# Shaping a nanobody against CyaY

A lone phenylalanine stands out among the acidic and aliphatic side chains of one site on CyaY, a bacterial iron-sulfur cluster assembly protein. This site, where a helix lies beside a β-strand, is the target for a nanobody. Every structure and every effect on binding described here is a computed prediction, not a measurement.

Target sequence: MEEKEFRSVADDTLFKLLERLDEIELDDADVELADGVLTVEFEDGKKLIVSRQSAASQLWLAEPGGGWHFDHSDGIWICDKRGTDLIEDLARLITEKTGVHVKLRHDS

Starting nanobody: QVQLQESGGGLVQAGGSLRLSCAASGNISSDILVGWYRQAPGKEREFVAGILTKAKAYADSVKGRFTISRDNAKNTVYLQMNSLKPEDTAVYYCAALNLRSNRYYWGQGTQVTVSS

Predicted complex (target, then binder):
Amino acid sequence: MEEKEFRSVADDTLFKLLERLDEIELDDADVELADGVLTVEFEDGKKLIVSRQSAASQLWLAEPGGGWHFDHSDGIWICDKRGTDLIEDLARLITEKTGVHVKLRHDS
Amino acid sequence: QVQLQESGGGLVQAGGSLRLSCAASGNISSDILVGWYRQAPGKEREFVAGILTKAKAYADSVKGRFTISRDNAKNTVYLQMNSLKPEDTAVYYCAALNLRSNRYYWGQGTQVTVSS
Repeated sequence: MEEKEFRSVADDTLFKLLERLDEIELDDADVELADGVLTVEFEDGKKLIVSRQSAASQLWLAEPGGGWHFDHSDGIWICDKRGTDLIEDLARLITEKTGVHVKLRHDS
Repeated sequence: QVQLQESGGGLVQAGGSLRLSCAASGNISSDILVGWYRQAPGKEREFVAGILTKAKAYADSVKGRFTISRDNAKNTVYLQMNSLKPEDTAVYYCAALNLRSNRYYWGQGTQVTVSS
């Protein structure tokens, strides 16, 4: 994948996540996107971070317990070690942190 | 239809602060990103910051110095600009972007000049 194409797809993914996170209105969390870095910061100062990594053509998810790398495949982002979906992984981590079930994928 | 009116521009010394306001009229939904773009002479218009309902987006060059916020009762978006640099000198435009249609609505612009 060319760098321009990767950046377009990655930034679109991050912006859709920003929009969806805003729509569900997480209590006691701040959501920000800055130049390819999406941050969800909770009241206790802990963060979930999804970042564009152009050199690797990946999105990276950083959580307090570790970091995970995702490859783009046919409109989805798949973890290169676990085979899990980025959107579902992020939703699970937020659900675990807040105790409230969240869904980040639109009904389809 | 969205109509936008900026205010708060001016001349300020480097290291100073300004607060820009963008009053919006019309229907603003959660699908509309309201924010700020800027254009320096001889350069293309560039994104600065934007806000949805609560979620915020910033250009890397302004993160940590600029803060975007919204007052829903006044239908107004604010850009607090701290630690201003001469490189921040530009015409600042308020913009509303409909995320479904990718349609932009633009304000008239307000000049910000940062002297060294």

Residues are numbered sequentially along each chain, without an antibody numbering scheme. Mutations are always in the nanobody and are made on the template, the best design so far.

## 1. A55I and Y58I

Problem: In CDR2, A55 rests against target L18, D22 and V31 and hydrogen-bonds to D22 through its backbone. Y58 pairs its backbone with that of target L33. What happens when both become isoleucine?

Solution: The design scores below the starting template and is set aside. It has no reliable predicted pose. Isoleucine may crowd the space around A55 or replace the tyrosine ring poorly, but the two effects cannot be separated.

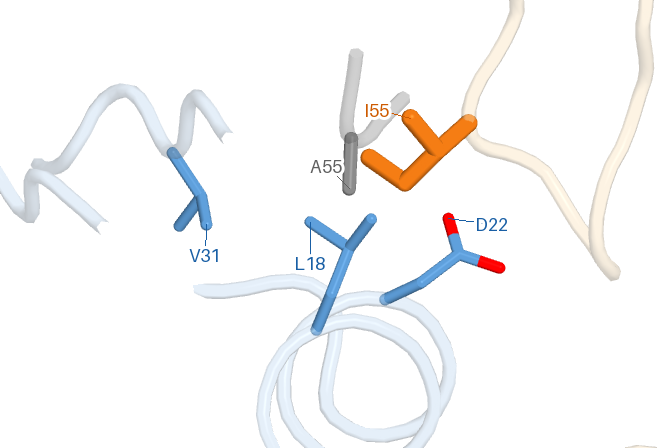
A55I beside target L18, D22 and V31, with the old side chain gray, the new one orange and the target's residues blue. These views use one predicted model apiece and draw its polar contacts as dashes; a bond that most other predictions lack is treated as absent in the text.

## 2. A57F

Problem: A57 in CDR2 only grazes target L18 and L33. How does a phenylalanine fare here?

Solution: A57F is expected to enhance affinity and enters the template. The ring lies against target F15, L18 and L33, probably covering hydrophobic surface that alanine cannot reach. Elsewhere, framework D60 gains a salt bridge to target R7, while nanobody L52 loses contact with target L18.

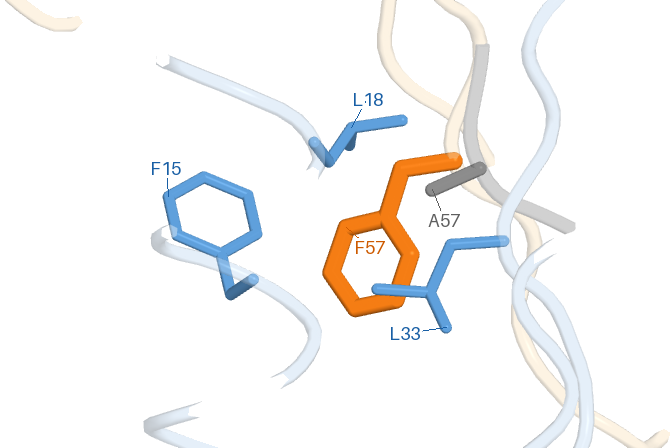
A57F with target F15, L18 and L33.

## 3. S30G

Problem: S30 in CDR1 makes marginal contact with target D22. What does removing its side chain do?

Solution: This design scores above the template and replaces it. G30 has no stable contact with CyaY, but nanobody L52 meets target L18 again. Glycine's backbone freedom may help the neighbouring loops settle, which would be an indirect benefit.

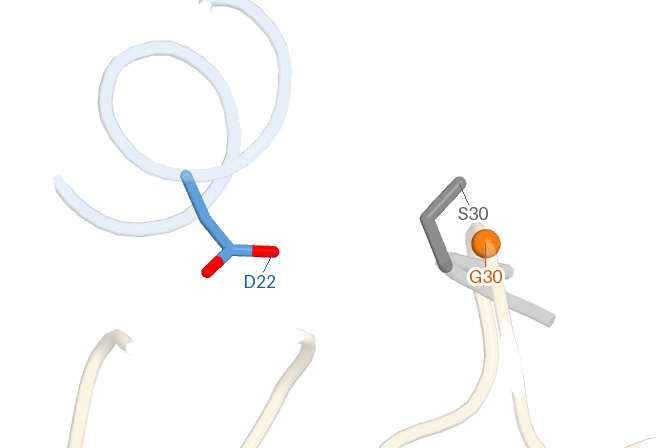
S30G near target D22.

## 4. S101G

Problem: S101 in CDR3 has no lasting contact with the target. What follows from a glycine here?

Solution: The mutation is expected to reduce affinity sharply and is dropped. G101 makes no stable contact either, and nanobody D31 moves away from the like charge of target E23. Neither observation explains the loss. Serine may help hold CDR3 in shape.

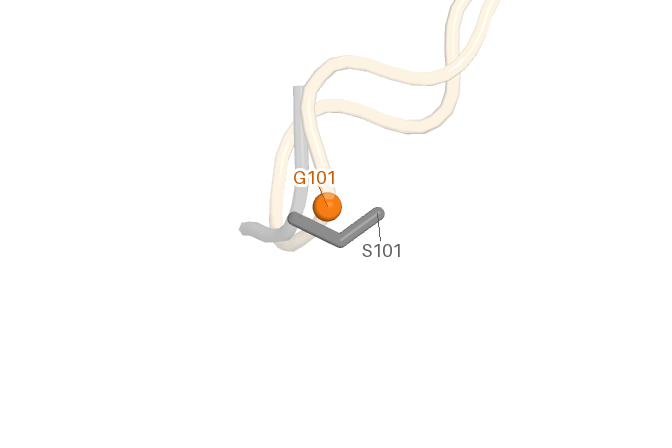
S101G, with no target residue close enough to draw.

## 5. I32N

Problem: I32 in CDR1 does not consistently touch CyaY. Does a polar asparagine change anything?

Solution: The design scores about level with the template, which stays. N32 also stays clear of the target. Nanobody D31 again leaves the vicinity of target E23, with no evident benefit.

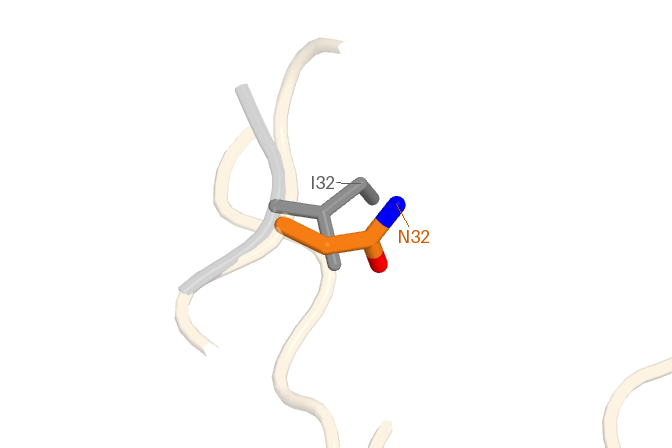
I32N, with no target residue within drawing range.

## 6. Y58N

Problem: Y58 in CDR2 forms a backbone-to-backbone hydrogen bond with target L33. What is the effect of Y58N alone?

Solution: It scores far below the template, and tyrosine is retained. No dependable pose emerges. Asparagine has the same backbone groups, so the side chain evidently matters too. An aromatic ring may support the extended conformation needed to pair with the target's strand.

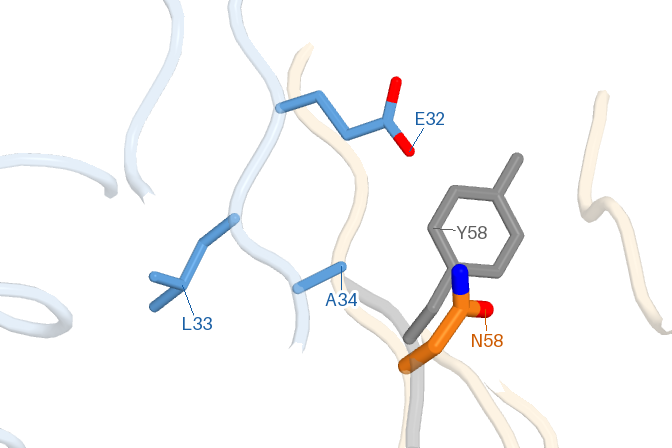
Y58N beside target E32, L33 and A34.

## 7. T53N, L99P and R100H

Problem: T53 in CDR2 hydrogen-bonds to target D22, including through its backbone. In CDR3, L99 lies against target F15 and E19, and R100 brushes E23. How do asparagine, proline and histidine compare, respectively?

Solution: Together they are expected to reduce affinity greatly, so none is kept. The binding pose is uncertain. Proline could distort CDR3 while removing leucine's hydrophobic contact, though any of the three mutations might contribute.

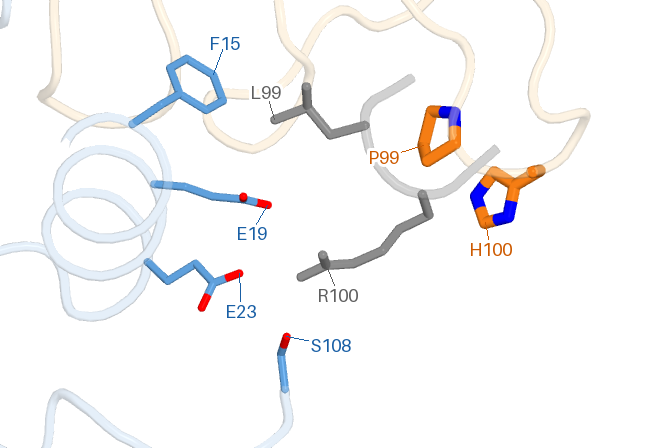
L99P and R100H, laid onto the template's pose, near target F15, E19 and E23.

## 8. G30S and L97A

Problem: Neither G30 in CDR1 nor L97 in CDR3 holds a contact with CyaY. What if the first returns to serine and the second shrinks to alanine?

Solution: The pair scores well below the template and is discarded. Neither new residue engages the target, yet nanobody L52 loses target L18, and nanobody L99 loses target F15. The L52 change mirrors design 3, suggesting that position 30 influences CDR2 packing. The share due to L97A is unknown.

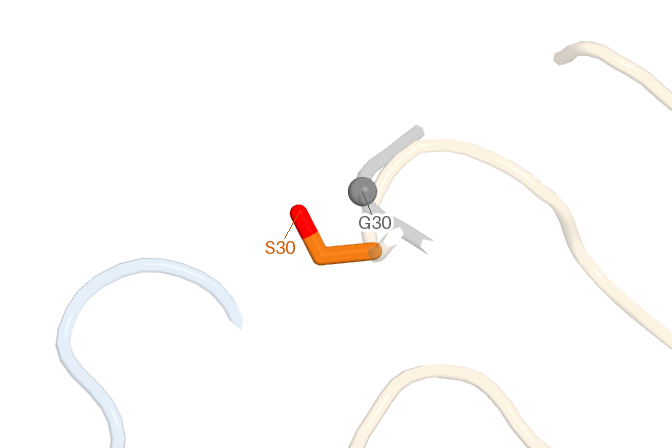
G30S, with no target residue near enough to show.

## 9. K56V

Problem: The backbone of K56 in CDR2 hydrogen-bonds to the backbones of target V31 and L33. How does valine do in its place?

Solution: A large reduction in affinity is expected, and K56 stays. The design cannot be placed on CyaY with confidence. Valine generally suits β-strands, so the loss may instead reflect the missing positive charge or flexible side chain near this acidic surface.

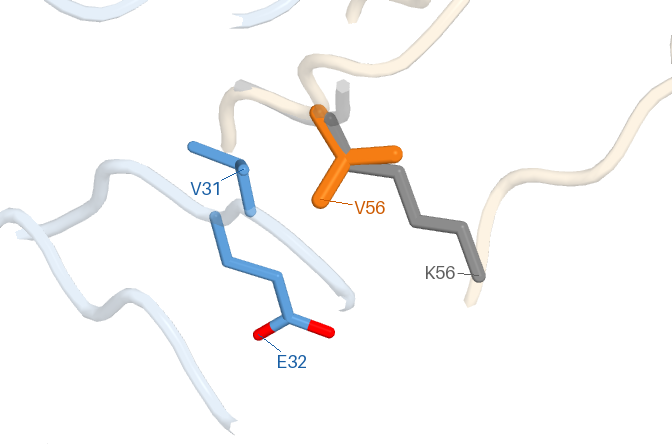
K56V, laid onto the template's pose, beside target V31 and E32.

## 10. K56Y, L99F and R100P

Problem: K56 pairs with target V31 and L33, L99 contacts target F15 and E19, and R100 just reaches target E23. What comes of two aromatic rings and a proline?

Solution: This combination scores far below the template, which is unchanged. There is no trustworthy pose to inspect. Two positive charges disappear opposite an acidic site, and proline restricts CDR3, but no single cause can be assigned.

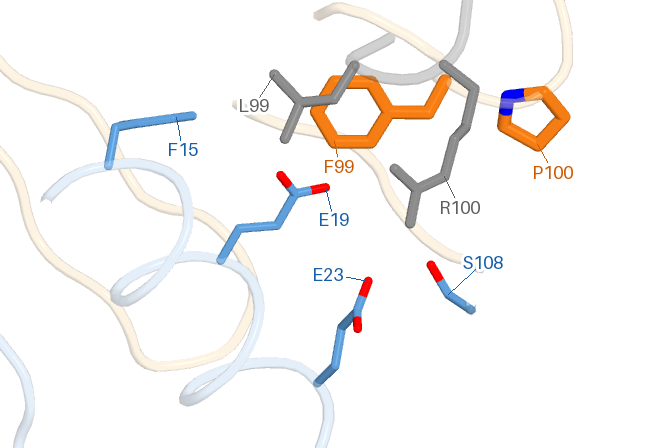
L99F and R100P, laid onto the template's pose, near target F15, E19 and E23.

## 11. F57Y and N98D

Problem: F57 in CDR2 sits against target F15 and L33, while N98 in CDR3 has no steady partner on CyaY. What do an added hydroxyl and a negative charge bring?

Solution: Expected affinity is essentially unchanged, so the template stands. Y57 touches target F15, L18 and L33, and D98 makes no stable contact. Either ring seems able to cover this patch.

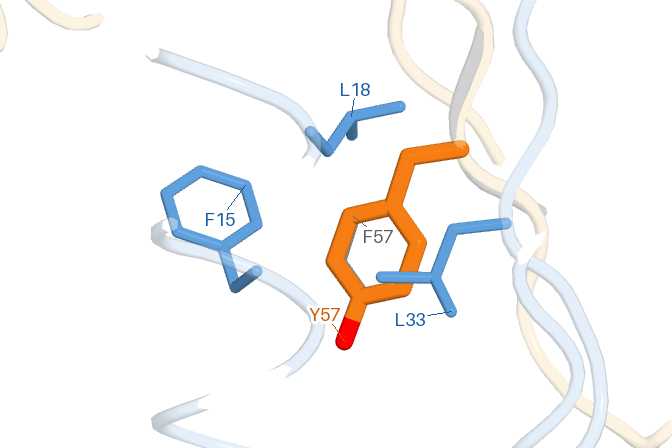
F57Y with target F15, L18 and L33.

## 12. R100M

Problem: R100 in CDR3 has only a glancing contact with target E23. How does uncharged methionine compare?

Solution: R100M scores below the template and is not adopted. M100 has no persistent contact with CyaY. Arginine's attraction to the acidic helix probably counts even without close packing.

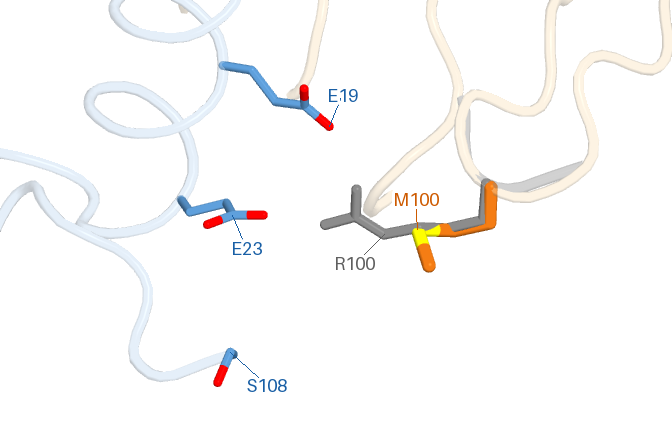
R100M near target E19, E23 and S108.

## 13. L33R, A55R and L99G

Problem: Nanobody L33 in CDR1 touches target F15, A55 nestles against target L18, D22 and V31, and L99 meets target F15 and E19. What results from two arginines and a glycine?

Solution: Affinity is expected to fall steeply, and the template remains. No convincing pose is found. Although arginine complements the site's overall charge, these mutations remove both leucines from target F15 and put a bulky side chain in a snug spot. Any of these could be responsible.

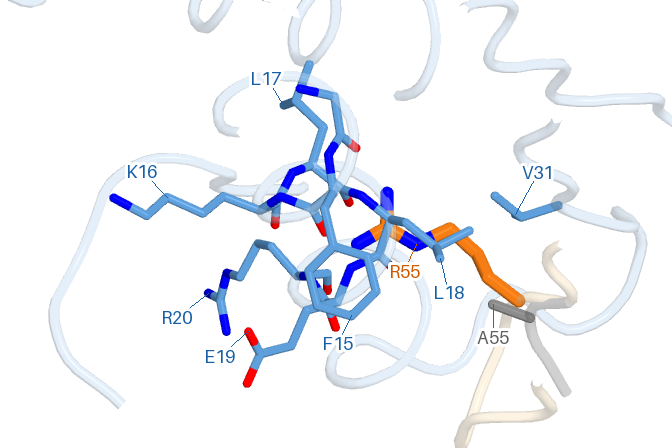
A55R, laid onto the template's pose, with target residues including F15, L18, E19 and V31.

## 14. D31N, L33M and T53K

Problem: In CDR1, D31 lies near the like charges of target E19 and E23, and nanobody L33 contacts target F15. T53 in CDR2 hydrogen-bonds to target D22. How do asparagine, methionine and lysine perform, respectively?

Solution: The design scores above the template, and all three mutations carry forward. K53 keeps the backbone bond to target D22, forms a salt bridge with E25 and hydrogen-bonds to the backbone of E23. Neutral N31 only skims target E23, and M33 preserves the contact with F15. Better charge complementarity is a plausible reason, though the individual contributions are unresolved.

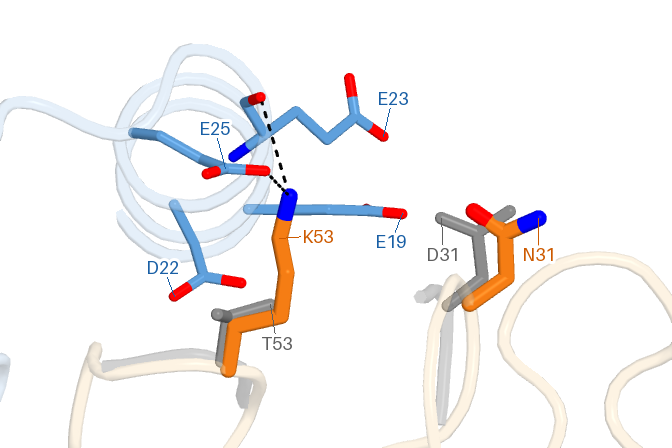
T53K and D31N with target E19, D22, E23 and E25.

## 15. L97A and R103V

Problem: L97 and R103 in CDR3 both lack stable contacts with CyaY. What happens when they become alanine and valine?

Solution: The pair is expected to enhance affinity and joins the template. Neither new residue engages CyaY, but nanobody R100 now forms a salt bridge with target D12 and leans on F15. Meanwhile, nanobody M33 loses target F15, and nanobody L52 loses target E19. CDR3 probably rearranges. L97A also appears in the much lower-scoring design 8, so its effect may depend on the accompanying mutations.

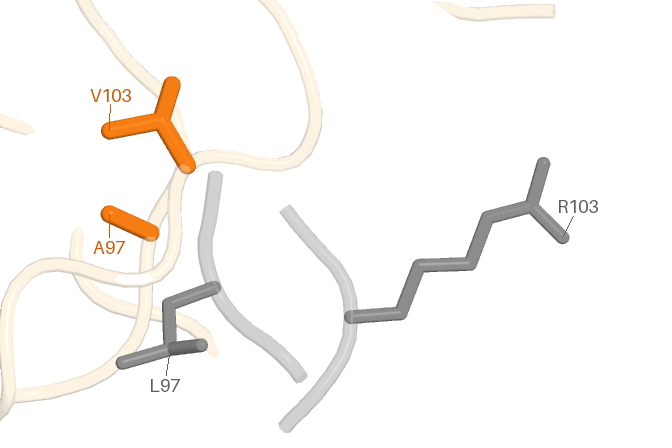
L97A and R103V, with no target residue close enough to draw.

## 16. K53R, F57V and Y58F

Problem: In CDR2, K53 bonds to target D22 and E25, F57 covers target F15 and L33, and Y58 touches target E32 while pairing with L33. How do arginine, valine and phenylalanine compare, respectively?

Solution: The design scores on a par with the template, which is retained. R53 forms salt bridges with both target D22 and E25, whereas V57 scarcely reaches target L18 and L33. A gain and a loss may cancel. F58 keeps tyrosine's contacts, suggesting that the hydroxyl is dispensable.

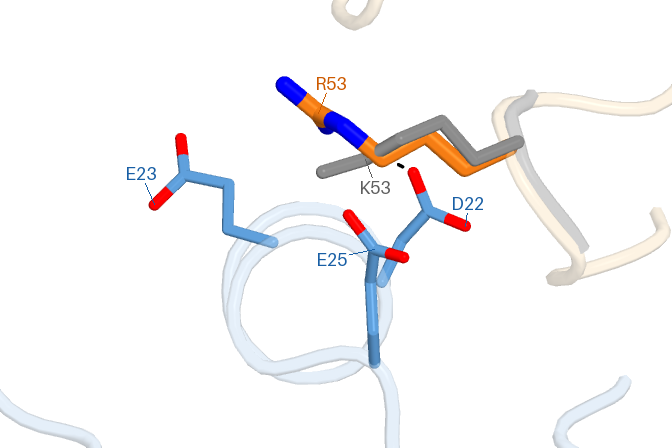
K53R with target D22, E23 and E25.

## What CyaY asks of a binder

Design 15 is the best overall. It carries S30G, D31N, L33M, T53K, A57F, L97A and R103V, scores far above the starting nanobody and has a confidently predicted interface.

Final nanobody: QVQLQESGGGLVQAGGSLRLSCAASGNISGNIMVGWYRQAPGKEREFVAGILKKAKFYADSVKGRFTISRDNAKNTVYLQMNSLKPEDTAVYYCAAANLRSNVYYWGQGTQVTVSS

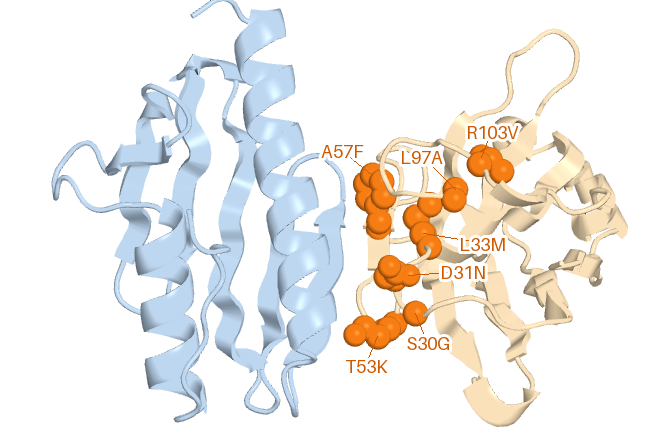
The final complex, with CyaY pale blue, the nanobody pale orange and side chains that differ from the start as orange spheres.

The predictions favor an interface built on CDR2. The backbones of nanobody positions 53 to 55 hydrogen-bond to target D22, while those of 56 and 58 pair with the target strand at V31 and L33. This stretch does best with a small residue at 55, lysine at 56 and an aromatic ring at 58.

The hydrophobic patch formed by target F15, L18 and L33 appears to want nonpolar cover, supplied by nanobody L52, L99 and a ring at 57. Around it, the predictions favor long, positive side chains at nanobody positions 53 and 100, facing target E25 and D12, and a neutral residue at 31.

They disfavor replacing K56, removing the ring at 58 or the charge at 100, and, less certainly, adding bulk at 55 or proline in CDR3. Residues outside the contact surface need care too: in this nanobody, glycine is favored at 30 but is predicted to weaken binding greatly at 101.